Interviewer: What is the target, and where does the binder sit?

Designer: It is a barstar (barnase inhibitor) domain-containing protein from Erwiniaceae, possibly just one domain of it. The binder, a nanobody, sits against several helices and nearby loops. All structures and binding effects here are predicted, not measured.

Interviewer: The target sequence is: MLEMHFDFSILNSRMAFYRSFAEQSGAGEHFGANLDALWDVLTGELALPARLWLYHLPPRAERGELAAIIALLEEAACELDGELILQPA

The starting nanobody, numbered sequentially along its chain, is: EVQLVESGGGLVQPGGSLTLSCAASGFTSDALLMAWYRQAPGKKRELVAGILRRGIKLYMDSVKGRFTISRDNAKNSVYLQMNSLRAEDTAVYYCAADLAGGFEETIYWGQGTLVTVSS

Modelled complex:
Amino acid sequence: MLEMHFDFSILNSRMAFYRSFAEQSGAGEHFGANLDALWDVLTGELALPARLWLYHLPPRAERGELAAIIALLEEAACELDGELILQPA
Amino acid sequence: EVQLVESGGGLVQPGGSLTLSCAASGFTSDALLMAWYRQAPGKKRELVAGILRRGIKLYMDSVKGRFTISRDNAKNSVYLQMNSLRAEDTAVYYCAADLAGGFEETIYWGQGTLVTVSS
Repeated sequence: MLEMHFDFSILNSRMAFYRSFAEQSGAGEHFGANLDALWDVLTGELALPARLWLYHLPPRAERGELAAIIALLEEAACELDGELILQPA
Repeated sequence: EVQLVESGGGLVQPGGSLTLSCAASGFTSDALLMAWYRQAPGKKRELVAGILRRGIKLYMDSVKGRFTISRDNAKNSVYLQMNSLRAEDTAVYYCAADLAGGFEETIYWGQGTLVTVSS
């Protein structure tokens, strides 16, 4: 099972998240670093099953520019019907 | 120059409905999130709903089933249909555009439209 780890006390910008995601997912240097690219990797390229560990996940009102990214992760997990697991920690 | 103009806010009773509209200009055809955020007095701005260029729709949990985001590419507009409104939905609603990735680009914001849900 692929496991990726995201600590939101450190990942405080979209860029920081996208760099970490590209590194851990195997998407590599050509990852587009945007929401469309993120969706494509999650739904079409990622080695499933996968588990995403979300450390220090902020409350919804405190997510700032990461709000759309986190919402996209939630939607992808729903779309993939249990093959992508979001694990709060 | 990117410009976002919101309309459709107002005073409505609990259980009522409103449709918010956002007319956008100055965009390229590249990857684009269009979204509605809201800010209640004394609180931080939070994402309410978003729609990606590909049509993928995103919602905060508390509005799922009550709000619908939609997009009219011909008019370059995004809409938020708000049904079953509650007092907690009272806020200034902002249209937002995220043009491309997290690199060097800022989120563009409209001026906001006030929604008041009150008896």

Does R54N+L58N+F103N weaken or strengthen binding?

Designer: It greatly weakens predicted binding. In the starting binder, R54 in CDR2 forms a salt bridge with target D40, L58 rests against target A71, L72 and E75, and F103 in CDR3 meets target M15. Asparagines remove both charge and hydrophobic surface, a plausible cost, but the variant cannot be placed reliably. The starting design remains the current lead.

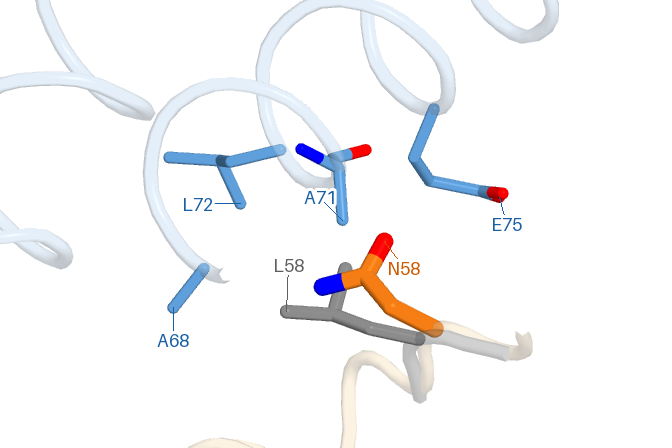
L58N is overlaid on the earlier pose near target A68, A71, L72 and E75, with the old side chain gray, the new one orange and target residues blue. Only one of the repeated predictions is pictured each time, with dashes for its possible hydrogen bonds; the text goes by what most predictions agree on, which may be fewer bonds.

Interviewer: Suppose L52V+R53Y+E105Q were introduced. What would happen?

Designer: Binding would probably weaken sharply. Valine shortens the CDR2 side chain lying against target L35, and tyrosine cannot reproduce the salt bridge from R53 to target D36. E105, in CDR3, only grazes target R14 at this stage. The new contacts are uncertain, and no single mutation can be blamed.

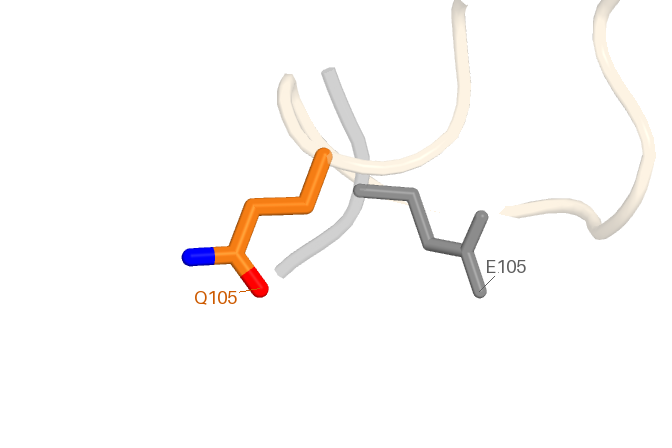
E105Q is shown, with no target residue near enough to draw.

Interviewer: L33A+R53E+L58I+E105D: good idea or bad idea for binding?

Designer: Bad idea; predicted binding drops. Alanine trims L33 in CDR1, which touches target L35, while R53E puts a negative charge where the binder pairs with acidic target D36. Lost packing and repulsion could outweigh the two conservative swaps, though no dependable pose confirms it.

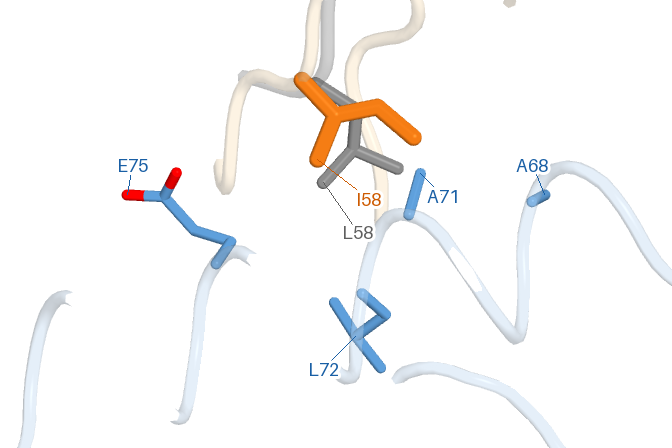
L58I is overlaid on the earlier pose beside target A68, A71, L72 and E75.

Interviewer: Can you tell me whether R53K+R54N+I56V+G101E improves affinity?

Designer: No, computed affinity drops. Both arginines that pair with target D36 and D40 are replaced, and valine offers target W39 less surface than I56 does in CDR2. G101 in CDR3, which skims the target, gains an acidic side chain. How this variant docks is unresolved.

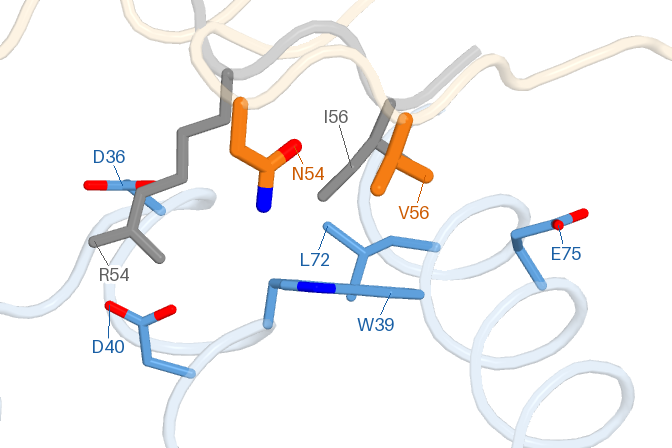
R54N+I56V is shown with target D36, W39, D40, L72 and E75.

Interviewer: Assess whether D98W is likely to gain or lose affinity.

Designer: It is likely to lose a great deal. D98 in CDR3 forms a salt bridge with target R14, and tryptophan is bulky and uncharged. No trustworthy pose emerges, but this lone mutation suggests that the charge, the small size or both matter.

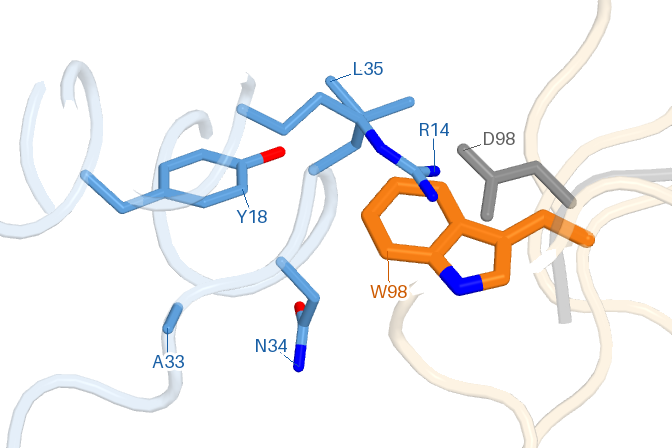
D98W is overlaid on the earlier pose near target R14, Y18, A33, N34 and L35.

Interviewer: Tell me whether I56T gains or loses affinity.

Designer: It loses affinity in the prediction. I56 leans on target W39, and a smaller, more polar threonine may cover that ring less well in this background. Its actual placement is unclear.

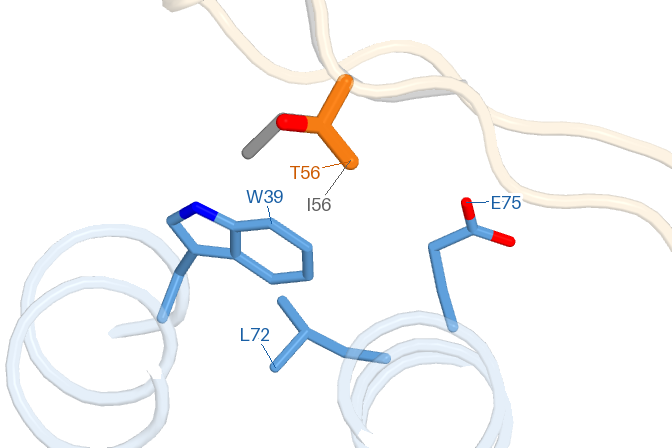
I56T is shown with target W39, L72 and E75.

Interviewer: Does L52R+G101W+G102Y+E105W weaken or strengthen binding?

Designer: It is predicted to weaken it severely. A charged arginine replaces the leucine against target L35, and large aromatics fill three CDR3 positions that only brush the target. Crowding is a reasonable guess, since there is no settled pose to inspect.

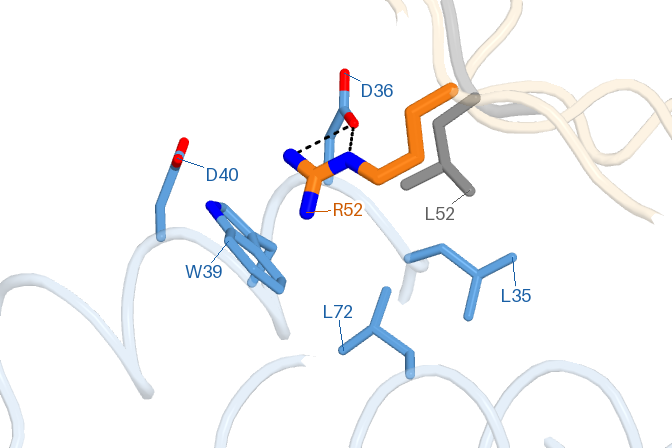
L52R is shown with target L35, D36, W39, D40 and L72.

Interviewer: Suppose the next step is F103G alone. What happens?

Designer: Probably little change at all. The phenylalanine rests on target M15, whereas glycine only skims target M15 and A33, so the ring appears dispensable. The current lead is still the starting design.

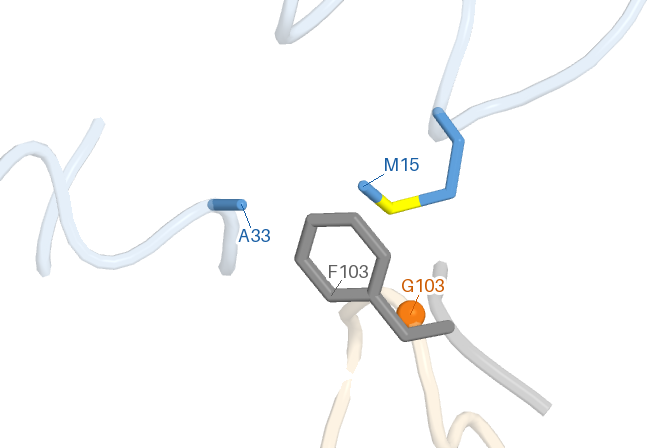
F103G is shown with target M15 and A33.

Interviewer: I107T: good idea or bad idea?

Designer: Good idea; predicted affinity rises, and this becomes the current lead. The CDR3 threonine makes less contact with target R14 than isoleucine does, but binder E105 now lies against target Y18 and hydrogen-bonds to it, and L52 reaches target L72. Binder D61 also escapes the like charge of target E74, while F103 loosens from target M15. The gain may come from this resettling.

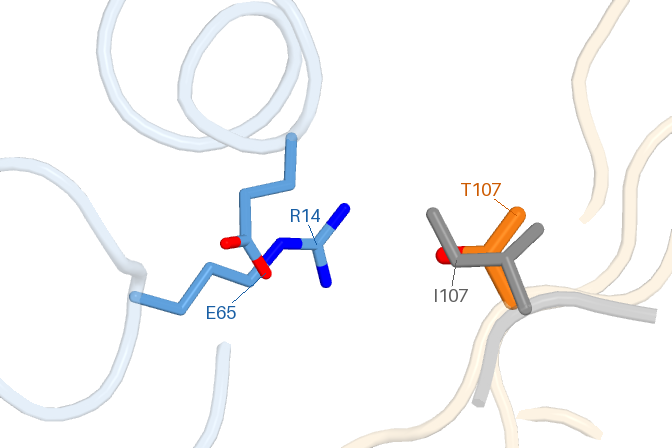
I107T is shown with target R14 and E65.

Interviewer: Can you say whether L33K+D98I+E105Q+T107V improves on that?

Designer: No, expected affinity drops steeply. In the current lead, D98 and E105 both form salt bridges with target R14, and E105 also hydrogen-bonds to target Y18 and the backbone of target L35. This step neutralizes both acids and puts a charge beside that leucine. Either could hurt, but the variant's docking is uncertain.

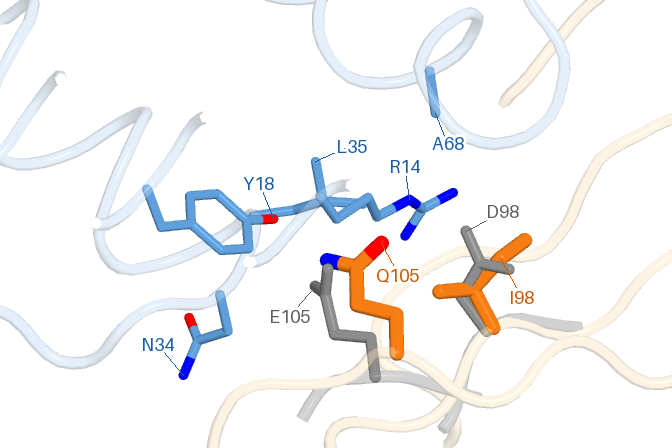
E105Q+D98I is overlaid on the earlier pose near target R14, Y18, N34, L35 and A68.

Interviewer: Assess whether K57R+A100I+T106V is likely to gain or lose affinity.

Designer: It is likely to gain, and all three mutations enter the current lead. In CDR3, I100 reaches target N34, where alanine has no stable contact. Position 57 in CDR2 still just grazes target E75, and position 106 still has no lasting partner. The added packing is the simplest explanation, although it is not isolated.

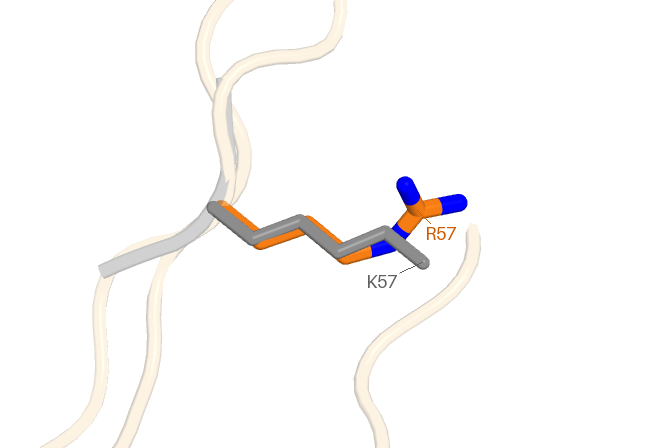
K57R is shown, with no target residue within drawing range.

Interviewer: Tell me whether R54M+I56M+L58N+E105W gains or loses affinity.

Designer: It is predicted to lose heavily. Tryptophan cannot replace the glutamate's charged and polar links to target R14, Y18 and L35. The binder also gives up the R54 salt bridges and the leucine against the target helix carrying L72. Without a credible pose, these costs cannot be separated.

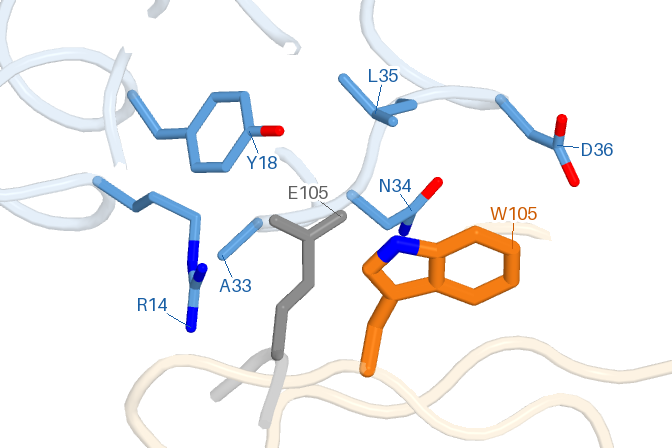
E105W is shown with target R14, Y18, A33, N34, L35 and D36.

Interviewer: Does L32K+R53K+R54L+F103R weaken or strengthen binding?

Designer: It greatly weakens modelled binding. K53 keeps the charge but loses the salt bridge to target D36, and L54 touches that aspartate without pairing with it. In CDR1, K32 only brushes target N34 and D36, where leucine sits snugly. R103 stays marginal, while binder E105 loses its packing with target Y18 and its backbone hydrogen bond. The damage seems to spread beyond the mutated positions.

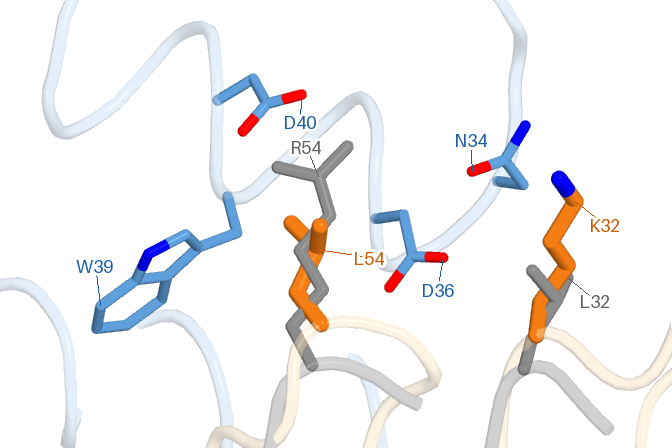
R54L+L32K is shown with target N34, D36, W39 and D40.

Interviewer: Suppose L52F+I56L+R57T+D98E were introduced. What then?

Designer: Binding would probably be much weaker. L52 fits against target L35 and L72, I56 against target W39, and D98 pairs with target R14. Their replacements keep the general chemistry but alter size or shape, so geometry may matter, though the new arrangement is undetermined.

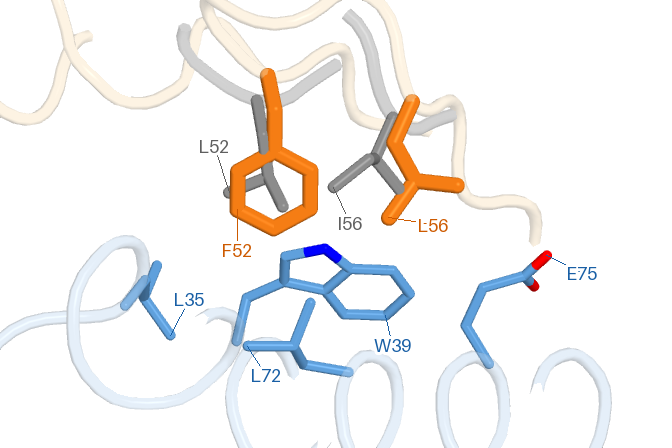
L52F+I56L is shown with target L35, W39, L72 and E75.

Interviewer: R54N+I56T+G101E+F103G: good idea or bad idea?

Designer: Good idea; computed affinity rises, making this the current lead. T56 contacts target E75 as well as W39, and binder L52 now meets that tryptophan too. N54 gives up the salt bridges to target D36 and D40, and neither E101 nor G103 holds a contact. Earlier, I56T alone is unfavorable and F103G neutral, so the benefit seems to depend on the surrounding sequence. The contacts do not fully explain it.

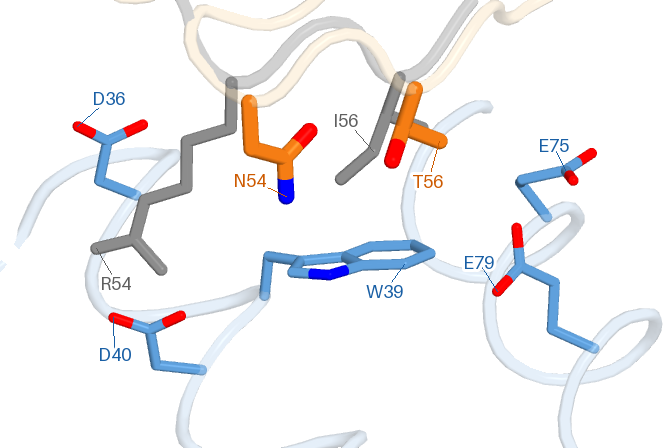
I56T+R54N is shown with target D36, W39, D40, E75 and E79.

Interviewer: Can you tell me whether L32S+T56Y+L58M improves affinity?

Designer: No, predicted affinity drops. Y56 adds hydrogen bonds to target E75 and E79, and M58 keeps the leucine's partners, but S32 loses contact with target N34. That loss, or the cost of stripping water from the acids, may outweigh the new bonds. The contacts alone do not settle it.

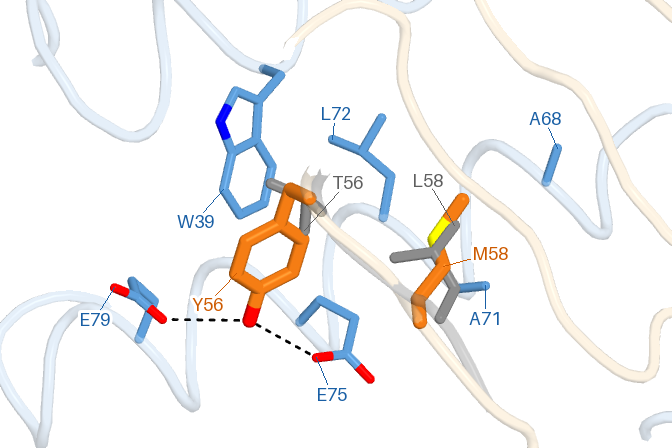
L58M+T56Y is shown with target W39, A68, A71, L72, E75 and E79.

Interviewer: Assess whether L52N+T56V+I100V+T107D is likely to gain or lose affinity.

Designer: It is likely to lose a lot. Polar asparagine replaces the leucine against target W39 and L72, which plausibly spoils a hydrophobic patch. The binder also loses a hydroxyl near target E75, shortens its reach toward target N34 and adds an acid near target R14. No reliable pose shows which matters most.

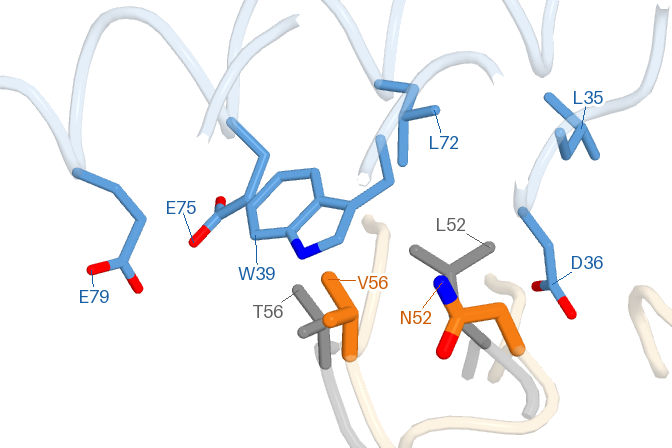
T56V+L52N is shown with target L35, D36, W39, L72, E75 and E79.

Interviewer: Which design comes out best overall?

Designer: The one carrying R54N+I56T+K57R+A100I+G101E+F103G+T106V+I107T. It is predicted to bind far better than the start, with a confidently modelled interface.

Its sequence is: EVQLVESGGGLVQPGGSLTLSCAASGFTSDALLMAWYRQAPGKKRELVAGILRNGTRLYMDSVKGRFTISRDNAKNSVYLQMNSLRAEDTAVYYCAADLIEGGEEVTYWGQGTLVTVSS

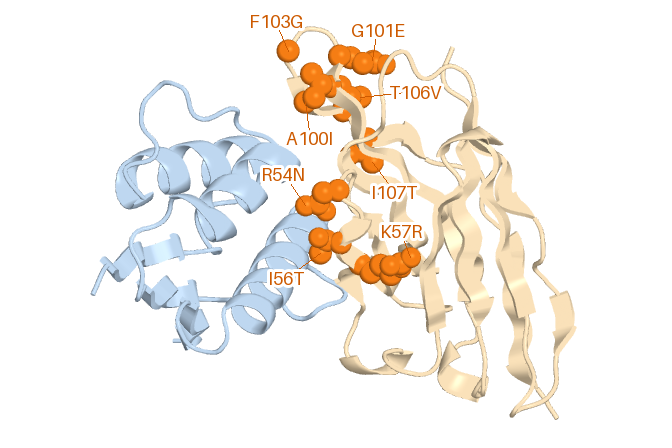
The final complex is shown with the target pale blue, the binder pale orange and side chains that differ from the start as orange spheres.

Interviewer: So what does this target want from a binder?

Designer: The predictions favor two CDR3 acids facing target R14: a short aspartate at 98 and a glutamate at 105, which also hydrogen-bonds to target Y18 and the L35 backbone. They favor arginine at 53 against target D36, whereas the arginine at 54 can go in a suitable combination.

Around those charges, they favor aliphatic packing: binder L32 and I100 on target N34, L33 on target L35, L52 on target W39 and L72, and L58 along target A71, L72 and E75. Framework L47 and M60 meet target A67 and R60, respectively. Threonine suits binder position 107, but suits 56 only in the later combination, and 103 needs no ring.

They disfavor tryptophan at 98, and combinations that remove the acids at 98 or 105, replace R53, or make the contacting leucines polar or charged. Most of that evidence comes from grouped mutations, so it supports the overall pattern more firmly than any single position.